Student: The target is a YheE family protein from Bacillales: MLTHFQWKNLYSDKGLPGWNVSFYYQKQLYRAIYHPNGTIEWTGNKPLYEEEESLKGSIHELMLYHVYDDK

The starting binder is a nanobody: EVQLLESGGGEVQPGGSLRLSCAASGFTFSGAMMSWYRQAPGKQREWVSTISARGPTFYAESVKGRFTISRDNAKNTLYLQMSSLRAEDTAVYYCARKSSSSDWFSYSDSDRVWGQGTLVTVKP

In silico complex, binder last:
């Protein structure tokens, strides 16, 4: 279960796309850069191999909801 | 109530192609983010692809360039076009949507509505 999803602009110029994202998974903190092309670059703990793609899918859906799809 | 019904699975040779369909009802399909997942025997369910309500698409690295997600909002149908299939693509494929009542700062499998699945077998 992924919790406490957060995102912040990567650049001080908020017109430039790119985000620092963070969340907890299995009580560990994960951080990544979410690039404008959808590439996810882990900047802290890297997930276990068998869980990585599922976490990326969740991150994509959360970013689509919060950042790309207007509410 | 939300219902998702996958179809189009079957047996194929390596390098072959299949098109999966997911018929959706019980919600406003055109406004929903939709995803495909798959589960191979003895493995956890893994994310395959997501399509937004507005069109952006994303793919797991293992399927990029081989699979294409699409939607037909007039038919309330989600598609997955699979090509260049490999033995490791053998799995039950599920379509899914996140429940509209879910917390969008957390993510859990219990937040999703799943179809029954359709089996894809890529022969050795």
């Amino acid at each position: 279960m992924l919790t406490h999803f957060q995102w912040k602009n990567l650049y001080s110029d908020k017109g430039l796309p790119g985000w620092n994202v963070s969340f907890y998974y299995q009580k560990q903190l994960y951080r990544a850069i979410y690039h404008p092309n959808g590439t996810i670059e882990w900047t802290g703990n890297k997930p276990l191999y068998e869980e990585e793609e599922s976490l990326k899918g969740s991150i994509h859906e959360l970013m689509l909801y919060h950042v790309y799809d207007d509410k | 109530e939300v219902q998702l019904l996958e179809s189009g699975g079957g047996e194929v040779q390596p390098g072959g192609s299949l098109r999966l369909s997911c018929a959706a009802s019980g919600f406003t399909f055109s406004g929903a983010m939709m995803s495909w997942y798959r589960q191979a025997p003895g493995k956890q369910r893994e994310w395959v692809s997501t399509i937004s309500a507005r069109g952006p698409t994303f793919y797991a690295e293992s399927v990029k360039g081989r699979f294409t997600i699409s939607r037909d909002n007039a038919k309330n149908t989600l598609y997955l076009q699979m090509s260049s299939l490999r033995a490791e693509d053998t799995a039950v494929y599920y379509c899914a949507r996140k429940s509209s009542s879910s917390d969008w700062f957390s993510y859990s499998d219990s937040d999703r509505v799943w179809g029954q699945g359709t089996l894809v077998t890529v022969k050795p």

Numbering each chain sequentially, how does the binder sit?

Tutor: All structures and outcomes here are computed, not measured. The binder covers a target helix, with its Ser35, Thr50, Tyr107 and Arg112 making polar contacts with target Glu61. Its CDR3 loop also pairs backbone to backbone with target Leu2, His4 and Phe5.

Student: Binder Ser52 rests against target Leu64, and binder Ser108 against target Met1. Would Ser52Tyr + Ser108Met outcompete the start?

Tutor: No, it is predicted to lose, so the start remains our baseline, the best design so far. No reliable pose emerges. Either larger side chain might crowd the interface.

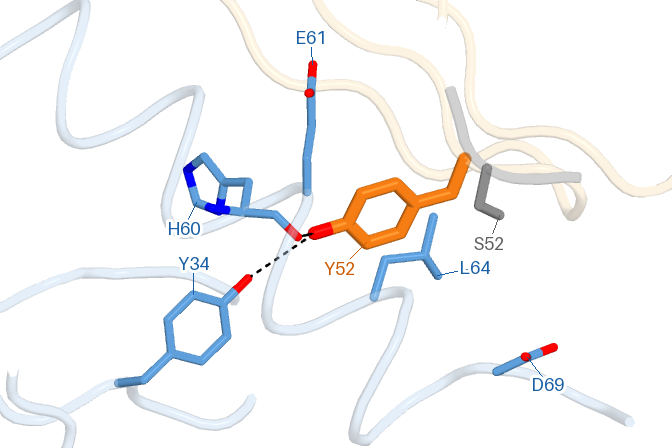
Ser52Tyr, with the old side chain gray, the new one orange, and target residues including His60 and Leu64 blue. The close-ups each come from a single predicted structure, whose polar contacts are dashed; the description keeps to bonds found in a majority of the models.

Student: Binder Ala53 grazes target Asp69, while binder Trp104 lies against target Tyr65 and hydrogen-bonds through its backbone to target His66. How's binding affected by Ala53Arg + Trp104Arg?

Tutor: Positively, in the prediction, and both edits enter the baseline. Arg53 hydrogen-bonds with target Asp69. Arg104 keeps the old contacts, adding packing and another hydrogen bond to target His66, and binder Lys98 now meets target Tyr65. Long hydrogen-bond donors may suit this region near the acidic tail, though neither edit earns separate credit.

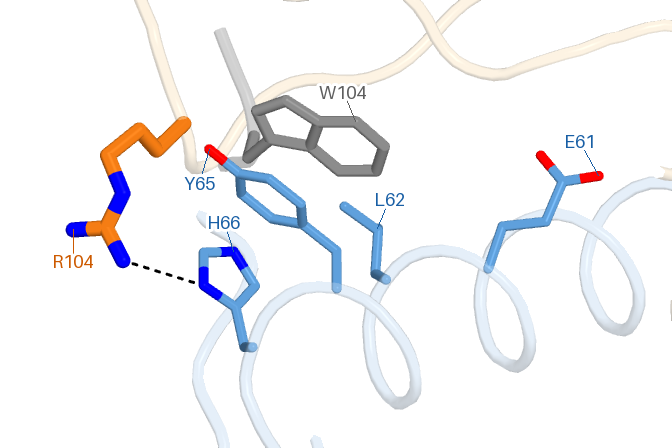
Trp104Arg beside target Tyr65 and His66.

Student: Binder Ser35 hydrogen-bonds to target Glu61, and binder Phe58 contacts target Gly38, His60 and Leu64. What is the impact of Ser35Arg + Phe58Met?

Tutor: Predicted binding strength decreases sharply, with no dependable pose. Arginine may be too long for serine's space despite its complementary charge, and losing the aromatic ring may cost packing.

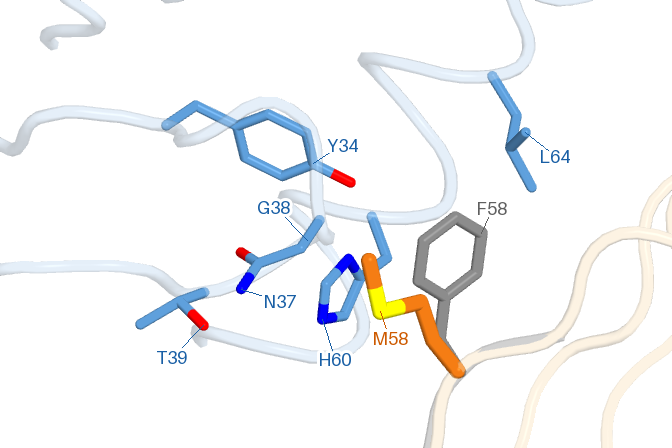
Phe58Met, laid onto the earlier pose, near target Gly38, His60 and Leu64.

Student: Binder Lys98 touches target Tyr65, while binder Arg112 hydrogen-bonds to target Ser58 and forms a salt bridge with target Glu61. Is binding lost or gained with Lys98Pro + Arg112Tyr?

Tutor: Modelled binding declines steeply, and the binder's placement is uncertain. Proline could distort the base of CDR3, and tyrosine cannot supply the salt bridge.

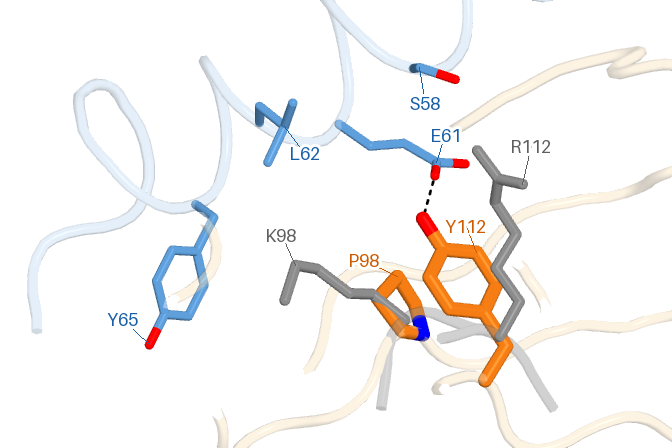
Lys98Pro + Arg112Tyr with target Ser58, Glu61 and Tyr65.

Student: Binder Arg54 sits near the like-charged target Lys71. Binder Tyr107 contacts target Leu2, Ser58, Glu61 and Leu62. Is Arg54Glu + Tyr107Asn likely to reinforce the interaction?

Tutor: No, it is expected to undermine it. Glu54 only brushes target Asp69. Asn107 keeps the hydrogen bonds and adds one to target Ser58, but stops packing against target Glu61. Losing the ring may outweigh any relief from charge repulsion.

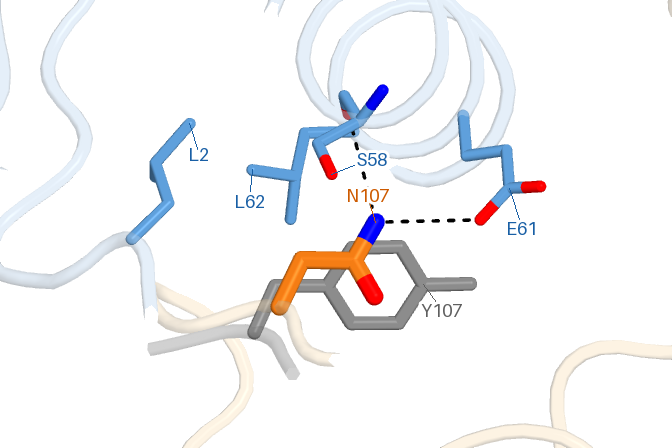
Tyr107Asn among target Leu2, Ser58, Glu61 and Leu62.

Student: Binder Arg104 lies against target Tyr65 and His66, hydrogen-bonding to the latter. Would Arg104Tyr outcompete the baseline?

Tutor: No, the prediction has it losing. Tyr104 contacts target Leu62 and Tyr65, but only its backbone bonds to target His66, and binder Lys98 leaves target Tyr65. This lone edit suggests that arginine's polar tip matters.

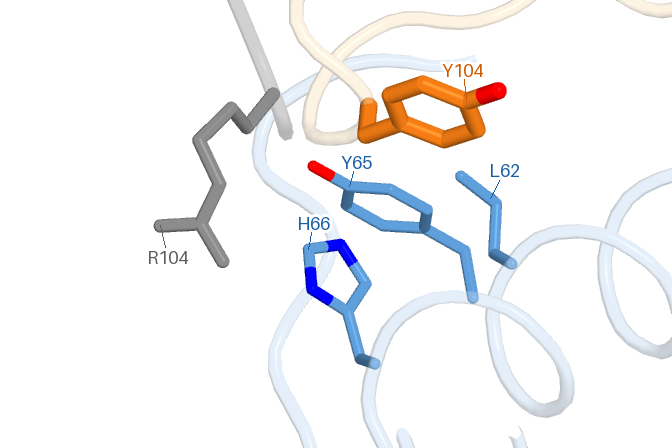
Arg104Tyr beside target Leu62, Tyr65 and His66.

Student: Binder Arg53 packs and hydrogen-bonds with target Asp69, and binder Phe58 covers target Gly38, His60 and Leu64. How's binding affected by Arg53Gln + Phe58Val?

Tutor: Very negatively, as modelled. Gln53 still hydrogen-bonds to target Asp69 but no longer packs there, and Val58 misses target Gly38. Shorter side chains probably cover this surface less well.

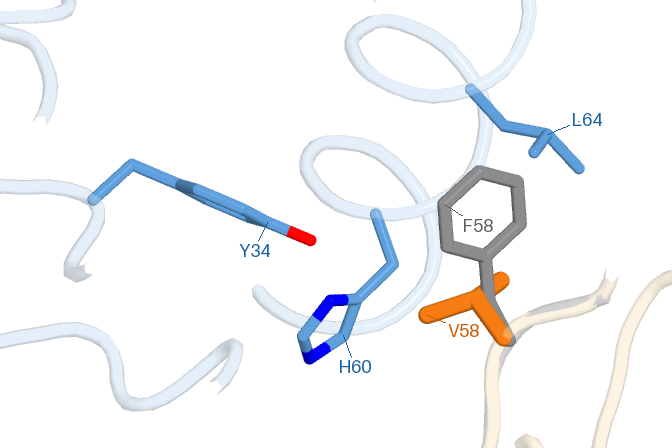
Phe58Val near target Tyr34, His60 and Leu64, with the old binder laid onto the new pose.

Student: Binder Ser52 meets target Leu64, and binder Tyr107 links target Leu2 with the helix around target Glu61. What is the impact of Ser52Met + Tyr107Gly?

Tutor: Computed binding strength falls greatly, leaving no trustworthy pose. Glycine removes the ring and may loosen the loop, while methionine may be too bulky.

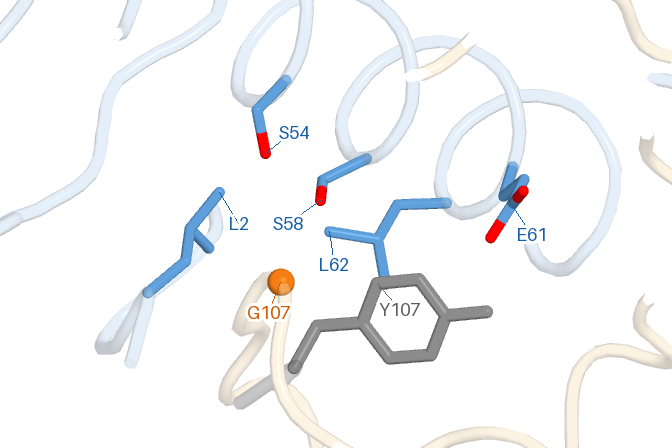
Tyr107Gly, laid onto the earlier pose, with target Leu2, Ser58, Glu61 and Leu62.

Student: Back to binder Ser35 and its hydrogen bond to target Glu61. Is binding lost or gained with Ser35Asn alone?

Tutor: Predicted binding declines heavily, and no clear pose forms. Asparagine can hydrogen-bond too, so this result, alongside the arginine variant, suggests that the site needs a small side chain.

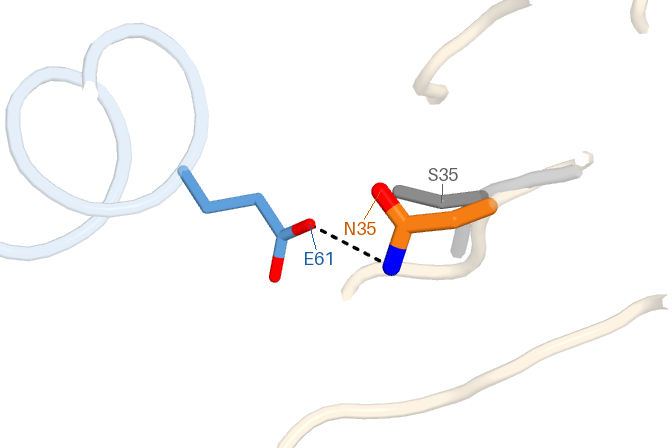
Ser35Asn beside target Glu61.

Student: Binder Arg54 still neighbours target Lys71, and binder Arg112 bonds to target Ser58 and Glu61. Is Arg54Leu + Arg112Tyr likely to reinforce the interaction?

Tutor: No, it is predicted to undermine it severely, with no reliable pose. Both variants containing Arg112Tyr fare badly, which points to the salt bridge, although neither isolates it.

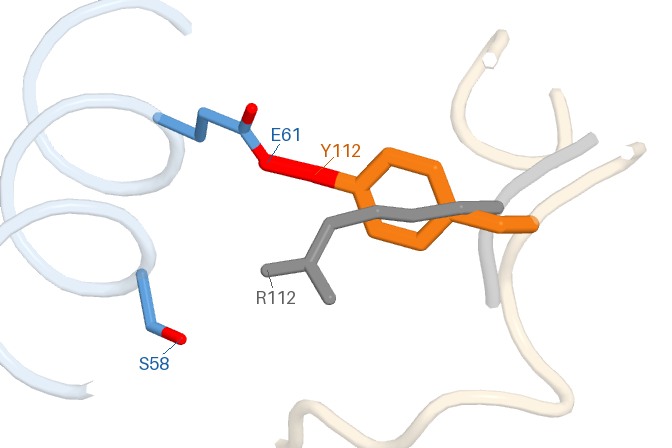
Arg112Tyr beside target Ser58 and Glu61.

Student: Binder Met33 lies across target Glu61, Leu64 and Tyr65. Would Met33Asn outcompete the baseline?

Tutor: Yes, it is predicted to, and it becomes the baseline. Asn33 keeps only target Leu64 from that patch but hydrogen-bonds to target Asp69, while binder Arg53 loses its bond to that aspartate's backbone. The new polar contact plausibly outweighs the losses.

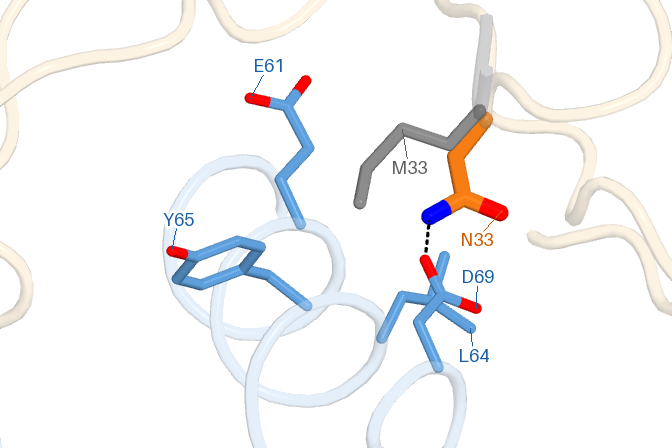
Met33Asn among target Glu61, Leu64, Tyr65 and Asp69.

Student: Binder Asn33 now touches target Leu64 and Asp69, and binder Ser106 touches target Thr3. How's binding affected by Asn33Phe + Ser106Arg?

Tutor: Positively, as computed, so both edits carry forward. Phe33 spreads over target Glu61, Leu64, Tyr65 and Asp70, and Arg106 rests on target Met1. Binder Gly31 gains a backbone bond with target Lys71, while binder Arg53 lets go of target Asp69 and bonds to target Tyr68. The ring's broad coverage may help, but the edits cannot be separated.

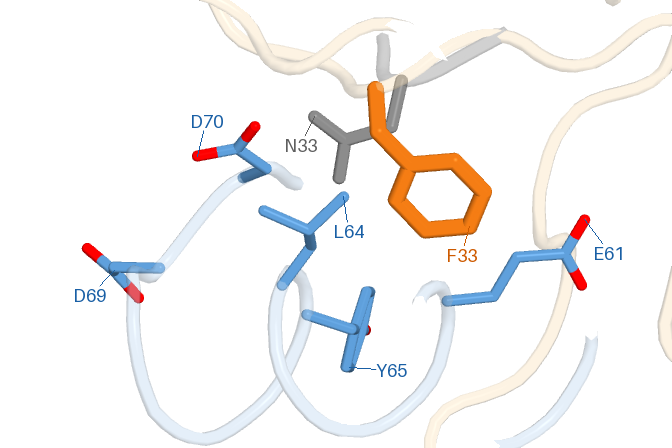
Asn33Phe among target Glu61, Leu64, Tyr65 and Asp70.

Student: Binder Phe33 covers that patch, and binder Phe105 pairs its backbone with target His4. What is the impact of Phe33Lys + Phe105Thr?

Tutor: Expected binding strength drops sharply, and the pose is unresolved. Burying lysine's charge against target Leu64 and Tyr65 could be costly, and threonine might disturb the backbone pairing.

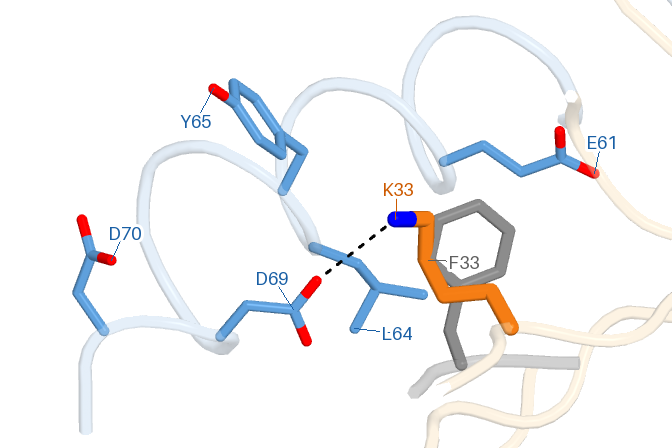
Phe33Lys near target Glu61, Leu64 and Tyr65.

Student: Binder Gly31 bonds to target Lys71. In this baseline, binder Arg104 pairs its backbone with target His4 and Phe5 and lies against target Trp7 and His66. Is binding lost or gained with Gly31Trp + Arg104Phe?

Tutor: Modelled binding declines greatly. Trp31 finds no stable contact, and Phe104 sits on target Leu62, Tyr65 and His66 without the backbone pairing. The grip on both ends of the target probably suffers.

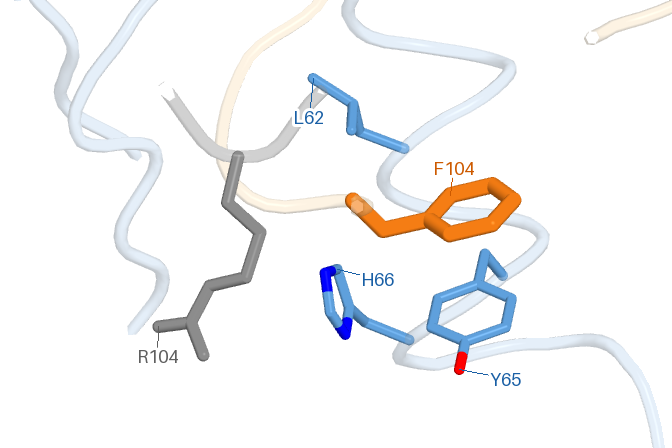
Arg104Phe near target Leu62, Tyr65 and His66, with the old binder laid onto the new pose.

Student: Starting from those same Gly31 and Arg104 contacts, is Gly31Ala + Arg104Trp likely to reinforce the interaction?

Tutor: No, the predicted interaction is much weaker, and the pose shifts. Ala31 makes no lasting contact, and Trp104 meets target Tyr65 and His66, again without the pairing. Glycine's flexibility may matter, though losing arginine could also explain both results.

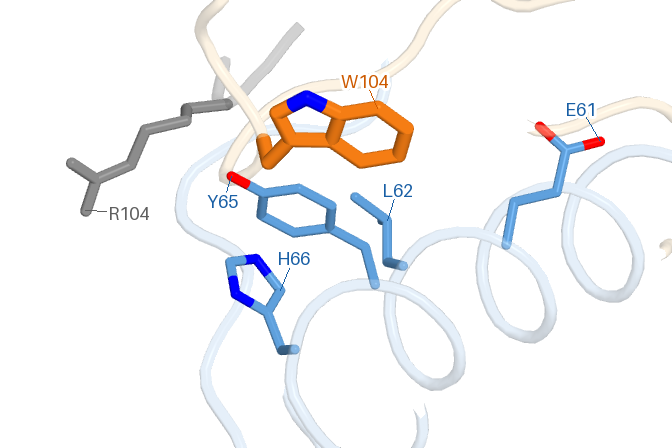
Arg104Trp near target Tyr65 and His66, with the old binder laid onto the new pose.

Student: Binder Lys98 leans on target Tyr65. Would Lys98Val outcompete the baseline?

Tutor: No, it is expected to lose by a wide margin. Val98 touches target Glu61 instead, binder Phe33 loses target Glu61 and Asp70, and binder Gly31 releases target Lys71. Lysine's reach may support the neighbouring contacts.

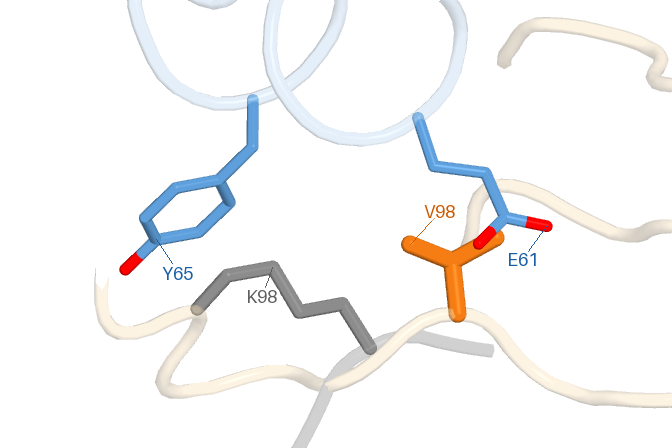
Lys98Val beside target Glu61 and Tyr65.

Student: Which design comes out best overall?

Tutor: The one carrying Met33Phe + Ala53Arg + Trp104Arg + Ser106Arg, predicted to bind far better than the start, with a confidently modelled interface: EVQLLESGGGEVQPGGSLRLSCAASGFTFSGAFMSWYRQAPGKQREWVSTISRRGPTFYAESVKGRFTISRDNAKNTLYLQMSSLRAEDTAVYYCARKSSSSDRFRYSDSDRVWGQGTLVTVKP

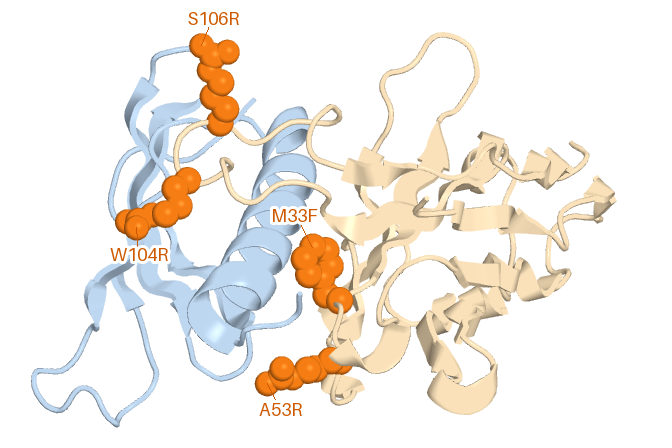
The final complex, with the target pale blue, the binder pale orange and side chains that differ from the start as orange spheres.

Student: So what does this target want from a binder?

Tutor: The predictions favor surrounding target Glu61 with polar partners: the binder's small Ser35, aromatic Tyr37 and Tyr107, and charged Arg112. Binder Phe33, Trp47 and Phe58 lay rings along the helix, while binder Lys98 reaches target Tyr65.

At the target's tail, they favor binder Gly31 and Arg53, which forms a salt bridge with target Asp70. At its other end, they favor backbone pairing through binder positions 104, 105 and 107, with arginine preferred over aromatics at 104.

The clearest things to avoid in the binder are enlarging Ser35, shortening Lys98 to valine and putting tyrosine at 104. Paired edits also caution against bulk at 31 or 52, lysine at 33, and removing the rings at 58 and 107 or the charge at 112.